The binder covered a mostly helical surface of an anti-sigma factor antagonist from Pseudomonadota. Small and hydrophobic side chains made up the middle, bordered by charged residues and a loop carrying an exposed leucine. The binder itself was a 93-residue, three-helix minibinder.

Target sequence: MTEDFIHFDKNDELCIIYVSGEVDLSNSAEVRKTILSALKTTPEVVVNLAHVEYIDSSGIAAMVEGLQFANSHGKTFGLSKPSKQVRSILELARLDQVFRID

Starting binder: HPADRREIERLKERAKELLRLFLRVIRKYEGKYAEMVRRANGRPAKRDLRRLSRQADREIAPILRGFQEVIARADELGAGREFVEALEEVFSE

Here is the predicted structure of the unmutated complex.
């Protein structure tokens, strides 16, 4: 557990949030808060999922709440590099068509 | 059909209701996790966390099915693409 679960790189225009490992009830609130905080100060936020190995409904909810906030405040919110498993979960609810996914 | 427009609006409202219920269930389980932490006086065992997550998923399953039924009904009306585009409105609350 020496690797950061979540960190970000930002400038005035874009914040990229990197999430690694497993997203579940133990840490989804932290993911949600990080996303919402970034959206309050940056016009575009992207969550990089390349190193997310597992995600449950609470992790999906954090992404949904980010999208809701962005849409309500004229911001841009997207996801990048979801694994096949994560993408399949998104497709079950057609969220792959709602999120911007890179 | 003109009647299809009213049904599309009802499907949008149903999707909003389902989304609100989904997020409410998640908040409930966040509370249950916090209680689990208090009982364990620290981070719970991974298997206990996974069991709690599975309980949440079981409560989410009918909500997800409801959302899938809304999408399927919109597809039957020939409005599937338009309905997906309208989901931005659903996700603006």
């Amino acid at each position: 557990m020496t690797e950061d679960f979540i960190h970000f790189d930002k400038n005035d225009e874009l914040c990229i949030i990197y999430v690694s490992g497993e997203v579940d009830l133990s840490n989804s609130a932290e993911v949600r808060k990080t996303i919402l905080s970034a959206l309050k100060t940056t016009p575009e936020v992207v969550v990089n999922l390349a190193h997310v190995e597992y995600i449950d409904s609470s992790g999906i909810a954090a992404m949904v709440e980010g999208l809701q906030f962005a849409n309500s405040h004229g911001k841009t919110f997207g996801l990048s590099k979801p694994s096949k498993q994560v993408r399949s979960i998104l497709e079950l609810a057609r969220l792959d068509q709602v999120f911007r996914i890179d | 059909h003109p009647a299809d427009r009213r049904e599309i609006e009802r499907l949008k409202e149903r999707a909003k209701e389902l989304l609100r219920l989904f997020l409410r269930v998640i908040r409930k389980y966040e509370g249950k996790y916090a209680e689990m932490v208090r009982r364990a006086n620290g981070r719970p065992a991974k298997r206990d966390l996974r069991r709690l997550s599975r309980q949440a998923d079981r409560e989410i399953a009918p909500i997800l099915r409801g959302f899938q039924e809304v999408i399927a009904r919109a597809d039957e009306l020939g409005a599937g693409r338009e309905f997906v585009e309208a989901l931005e409105e659903v996700f603006s609350e």

Every structure and binding outcome here came from prediction, and nothing was measured. Each variant was built on, and compared with, the best design up to that point, which I'll call the reference. Swaps always refer to the binder.

The binder was first modified through A74M, and its predicted affinity rose. Neither alanine nor methionine at this helix 2 position held a steady contact with the target. Elsewhere, binder Leu23 gained packing on target Val64 and binder Glu30 reached target Ser28 and Ala29, while hydrogen bonds to target Asp56 and Ser57 disappeared. The contacts offered no direct explanation. A74M was carried forward.

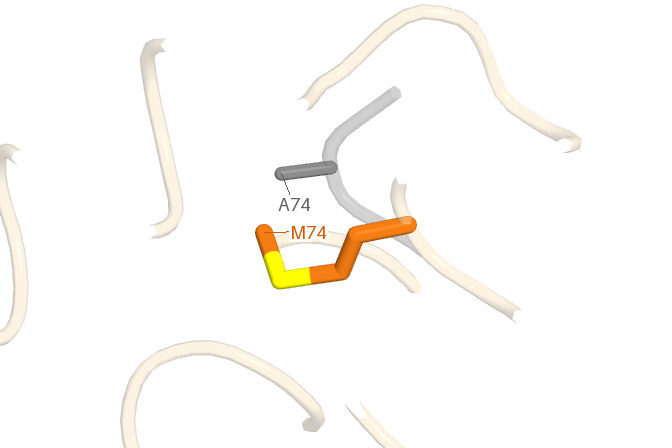
A74M, with the old side chain in gray and the new one in orange; target residues, blue in close-ups, are too distant to be drawn here. The close-ups each come from a single predicted structure, whose polar contacts are dashed; only those that persist from model to model count as bonds in the text.

L19I with E30G was predicted to be strongly detrimental relative to the reference. On helix 1, Leu19 had only grazed target Val64, and isoleucine made no lasting contact. Binder Glu30 had formed a salt bridge with target Arg32, hydrogen-bonded to Ser28 and packed against Ala29, whereas glycine merely brushed target Leu25. Glycine also tends to destabilize helices, so I suspect E30G, although the swaps weren't separated.

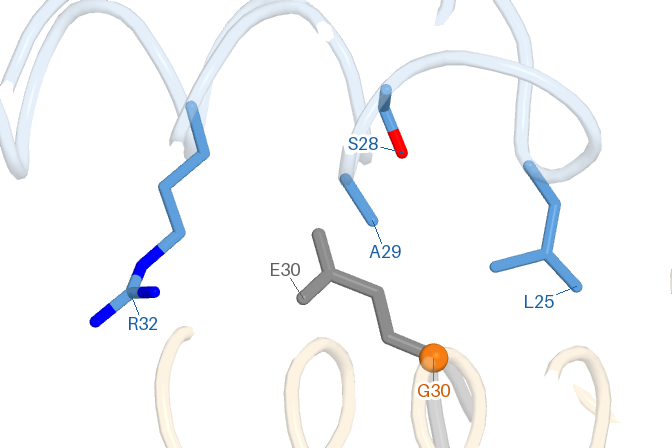
E30G beside target Leu25, Ser28, Ala29 and Arg32.

After L23N, I26L and I71D, computed binding was greatly reduced. Binder Leu23 and Ile26 had together covered target Ser57, Ser58, Ala61, Val64 and Glu65, while Ile71 on helix 2 lay against target Ala93 and Arg94. This variant could not be placed reliably on the target, so there were no new contacts to read. Making two hydrophobic contact residues polar was a plausible cause.

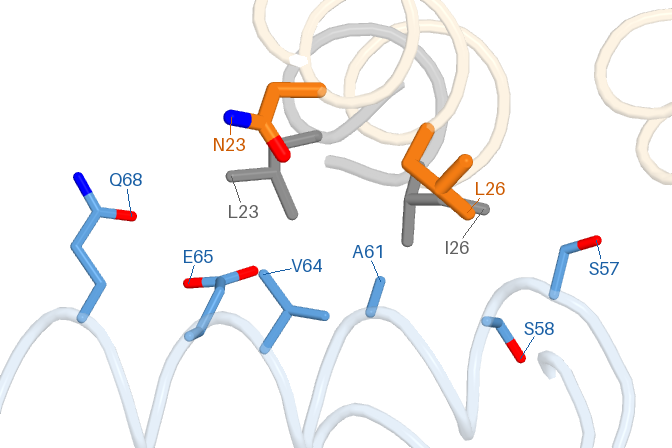
I26L and L23N with target Ser57, Ser58, Ala61, Val64, Glu65 and Gln68.

The next variant carried F22I and E93A, and its modelled affinity fell sharply. The ring of Phe22, on helix 1, had rested on target Ser57 and Ala61, and the shorter isoleucine kept neither contact. At the binder's tail, alanine gave up only the faint touch of Glu93 on target Gln68 and Ser72.

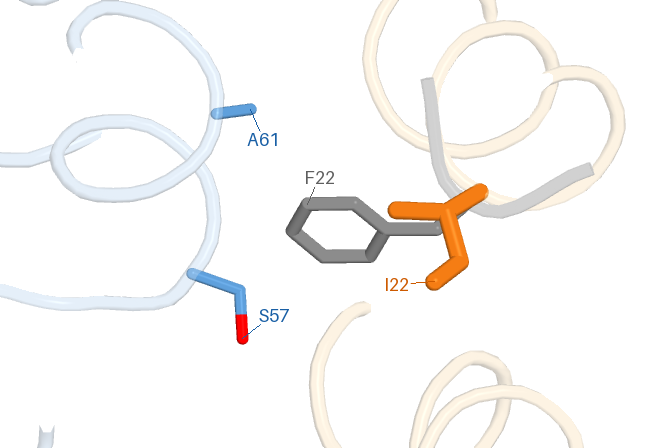
F22I next to target Ser57 and Ala61.

I26H with Y33Q was likely neutral for predicted binding. Histidine kept the isoleucine's packing on target Ser57, Ser58 and Ala61 and added hydrogen bonding to Ser57, so this serine-rich patch seemed to accept a polar ring. Farther along helix 1, Gln33 traded the tyrosine's packing on target Leu25 and Ser26 for a hydrogen bond to the Ser26 backbone. Neither swap was kept.

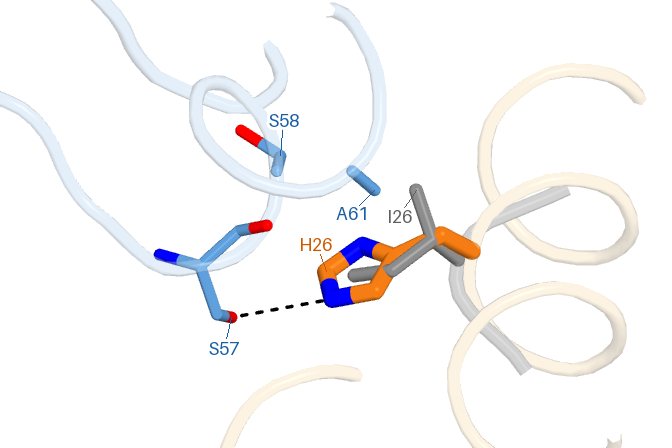
I26H with target Ser57, Ser58 and Ala61.

Expected binding after I60A and F91A was about unchanged. Binder position 60 only skimmed target Ser57 either way. On helix 3, Phe91 had spread across target Val64, Leu67, Gln68, Asn71 and Val98, while alanine retained Leu67 and made a backbone hydrogen bond to Asn71. New packing of binder Leu87 on target Arg94, and of binder Glu88 on target Val98, may have compensated. The reference stayed as it was.

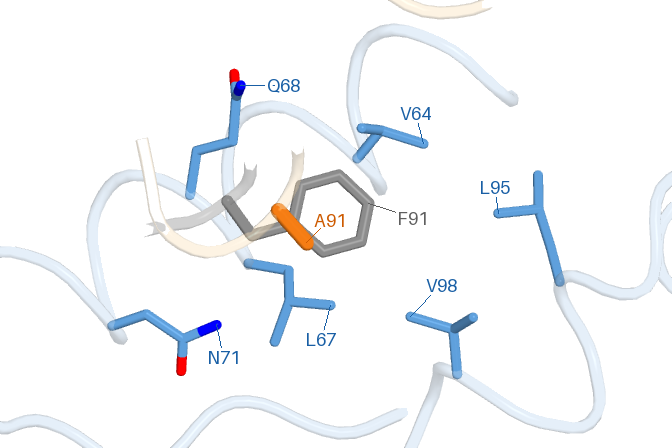
F91A among target Val64, Leu67, Gln68, Asn71, Leu95 and Val98.

With L49V alone, predicted affinity fell. Leu49, near the start of helix 2, had packed against target Ser26, but valine scarcely reached that residue or Asp24. Valine is shorter and a poorer helix former, and either property could have loosened the fit against this loop.

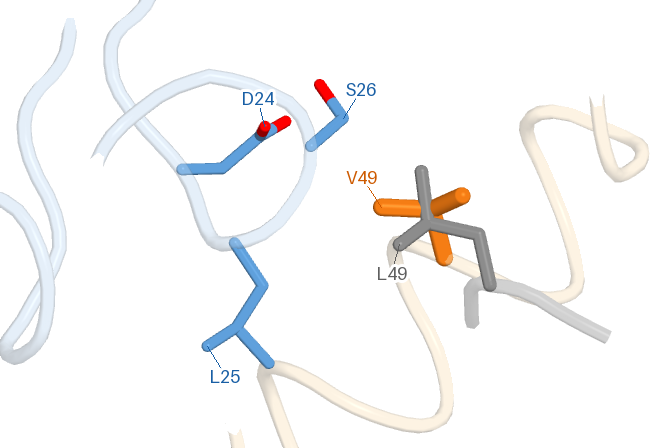
L49V beside target Asp24, Leu25 and Ser26.

I71M was computed to be detrimental relative to the reference. Methionine lay on target Ala93 and Arg94 just as isoleucine had, so the contacts didn't explain the loss. One possibility is that a flexible, unbranched chain cost more to hold in place.

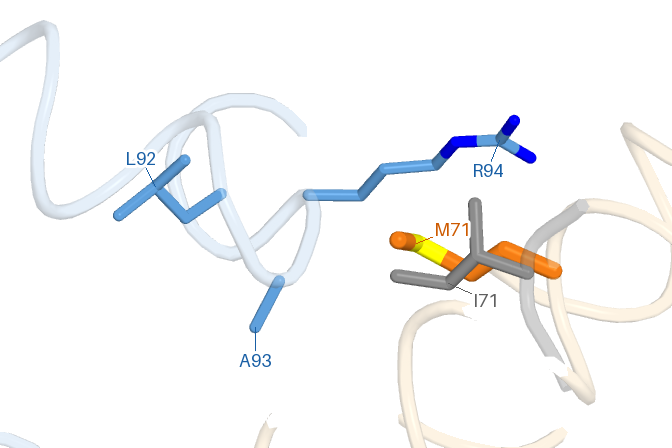
I71M with target Leu92, Ala93 and Arg94.

After F22I on its own, modelled binding was greatly reduced. The packing on target Ser57 and Ala61 vanished again, showing that this swap could produce a large drop without E93A. Such small target residues probably need a large partner to fill the space above them.

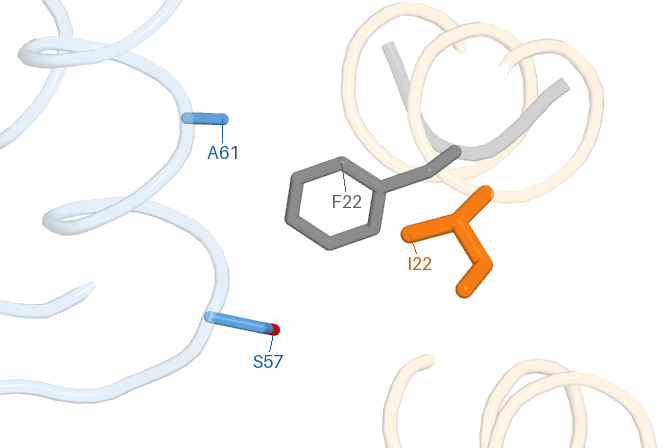
F22I facing target Ser57 and Ala61.

The binder was then modified through L49H, I71W and V84S, and its predicted affinity fell steeply. Binder His49 hardly reached target Ser26, binder Trp71 kept target Arg94 but lost Ala93, and Ser84 on helix 3 only brushed target Gln97, where valine had packed. The salt bridge from binder Asp75 to target Arg94 also went, perhaps crowded out by tryptophan. No single swap could be blamed.

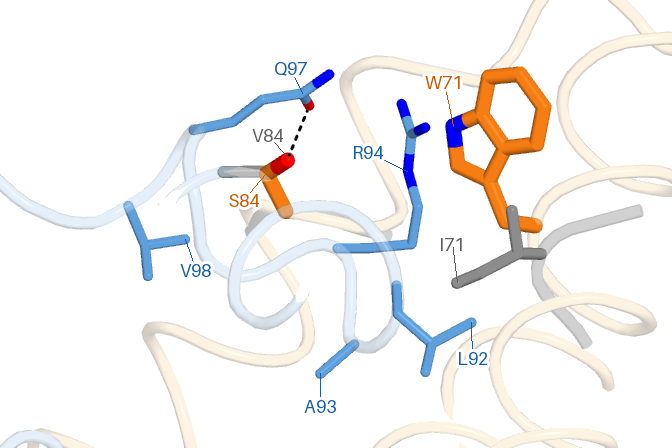
I71W and V84S with target Leu92, Ala93, Arg94, Gln97 and Val98.

A56K with F83Y was predicted to be beneficial relative to the reference. Ala56 on helix 2 had made no stable contact, but lysine reached across to form a salt bridge with target Asp56, hydrogen-bond to Ser57 and lie against Leu25. On helix 3, Tyr83 kept the phenylalanine's packing on target Arg94, added Ala93 and hydrogen-bonded to that alanine's backbone. Both swaps supplied partners for polar target groups, so either could have helped. Both joined A74M in the reference.

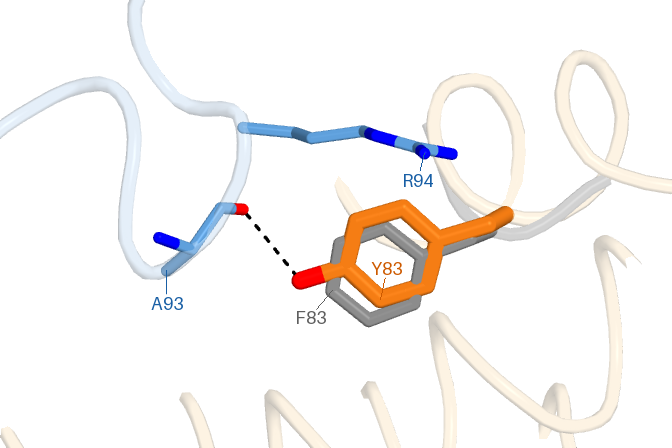
F83Y beside target Ala93 and Arg94.

Computed binding after S53K, L64F and F91A was improved. On helix 2, Ser53 had just grazed target Leu25, whereas lysine packed against target Asp24 and paired with its charge. Binder Phe64 reached target Leu92, where leucine had made no steady contact. Binder Ala91 again gave up most of the phenylalanine's packing. Since F91A had been part of a neutral variant, the helix 2 swaps seemed the likelier contributors. All three were carried forward.

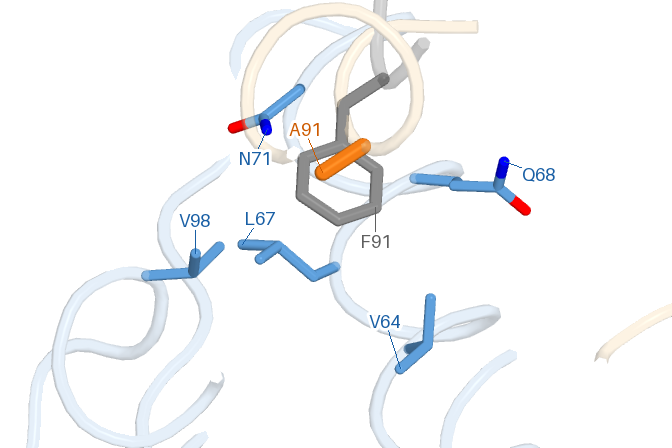
F91A with target Val64, Leu67, Gln68, Asn71 and Val98.

With A45S, K53Q and D75Q, predicted affinity held steady. Binder loop position 45 stayed clear of the target. The glutamines replaced salt bridges to target Asp24 and Arg94 with hydrogen bonds to the same residues, suggesting that neutral polar partners could serve there. The swaps were not kept.

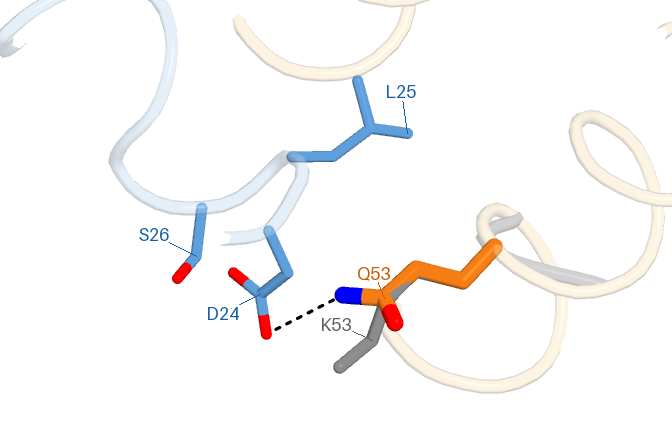
K53Q next to target Asp24, Leu25 and Ser26.

F22W was predicted to be neutral relative to the reference. Phenylalanine had covered target Ser57, Ile60 and Ala61. Tryptophan exchanged Ala61 for Leu95 and hydrogen-bonded to the Ser57 backbone, which fit the idea that a large ring suited this spot. The reference kept Phe22.

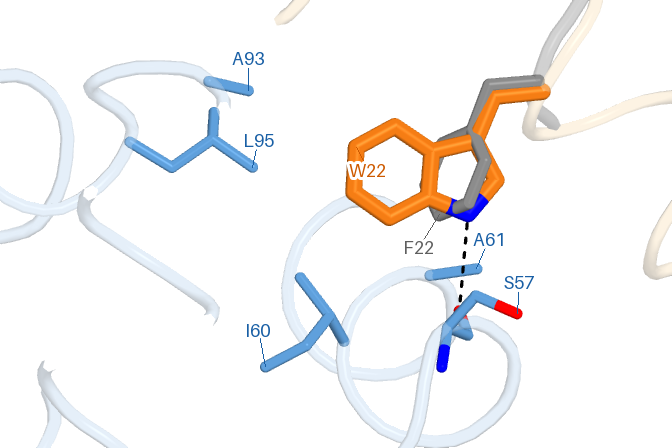
F22W among target Ser57, Ile60, Ala61, Ala93 and Leu95.

After A91L, expected binding was essentially unchanged. Leucine packed against target Gln68 and Val98 instead of Leu67 and preserved the backbone hydrogen bond to Asn71, while binder Glu88 lost its contact with target Val98. Side-chain size seemed to matter little here, and alanine stayed.

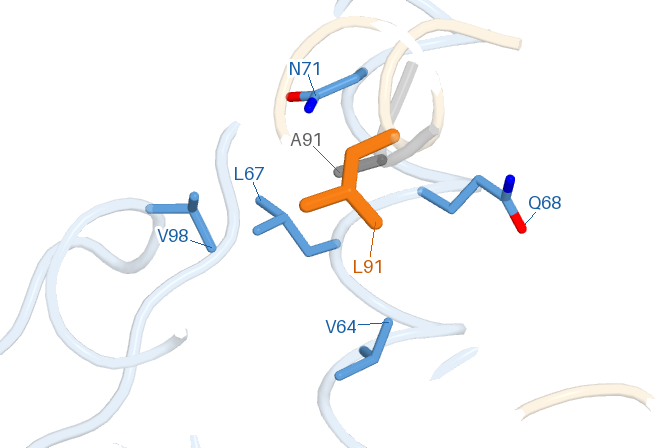
A91L with target Val64, Leu67, Gln68, Asn71 and Val98.

When the binder was modified through L23S and Y83R, its modelled affinity dropped sharply. Serine lost the leucine's hydrophobic contacts with target Ala61 and Val64 and lay against Glu65 instead. Binder Arg83 lost the tyrosine's hold on target Ala93 and Arg94 and only brushed Gln97, possibly because Arg94 repelled it. Either swap could have caused the drop.

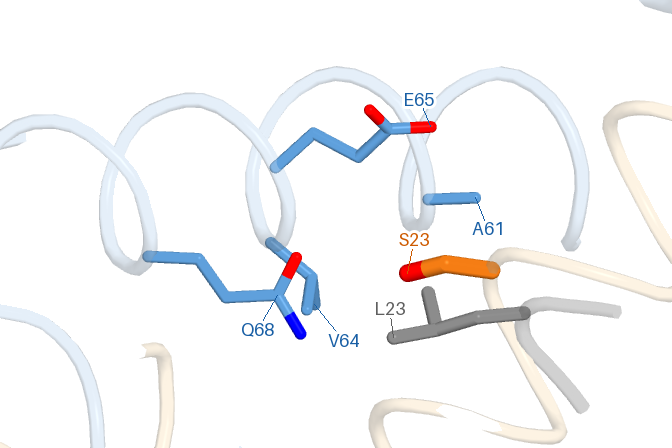
L23S with target Ala61, Val64, Glu65 and Gln68.

I71L was computed to be neutral relative to the reference. Leucine kept the isoleucine's contact with target Arg94 but lost Ala93, and binder Val84 picked up packing on target Arg94. A branched side chain of the same size apparently sufficed. The reference retained Ile71.

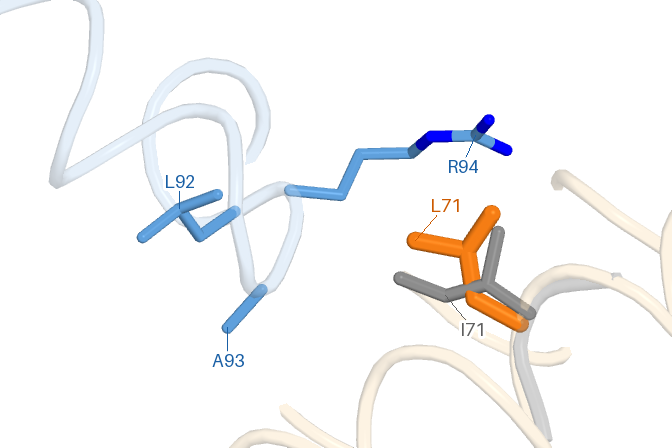
I71L beside target Leu92, Ala93 and Arg94.

The best design overall carried S53K, A56K, L64F, A74M, F83Y and F91A. It had a confidently modelled interface and was predicted to bind far better than the start.

Final binder: HPADRREIERLKERAKELLRLFLRVIRKYEGKYAEMVRRANGRPAKRDLRRLKRQKDREIAPIFRGFQEVIARMDELGAGREYVEALEEVASE

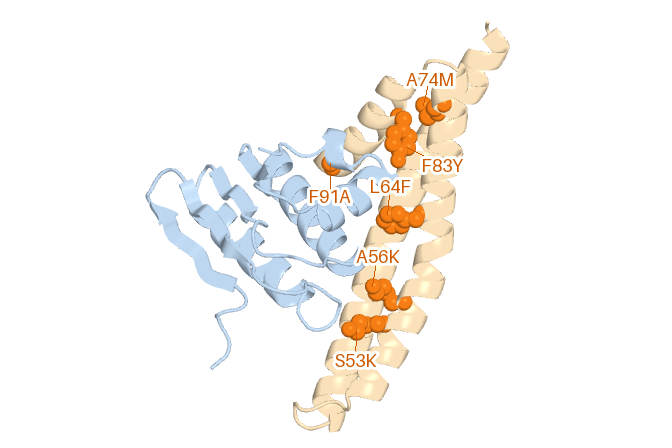
The final complex, with the target pale blue, the binder pale orange and side chains that differ from the start as orange spheres.

For this target, the predictions favored a large aromatic at binder position 22, over target Ser57 and Ala61. They also favored leucine over valine at binder position 49, and isoleucine or leucine at 71, against target Arg94. Evidence from combined swaps pointed to a hydrophobic residue at binder position 23, glutamate at 30 facing target Arg32, and aromatics at 64 and 83 along target Leu92 to Arg94. Long polar side chains suited the acidic loop residues, with lysine or glutamine at binder position 53 for target Asp24 and lysine at 56 for target Asp56. Methionine was favored at binder position 74 for no evident reason, while 91 was tolerant. The predictions argued against shortening binder residues 22 and 49 or putting methionine at 71 and, less certainly, against glycine at 30, small polar residues at 23, charge or bulk at 71, and arginine at 83.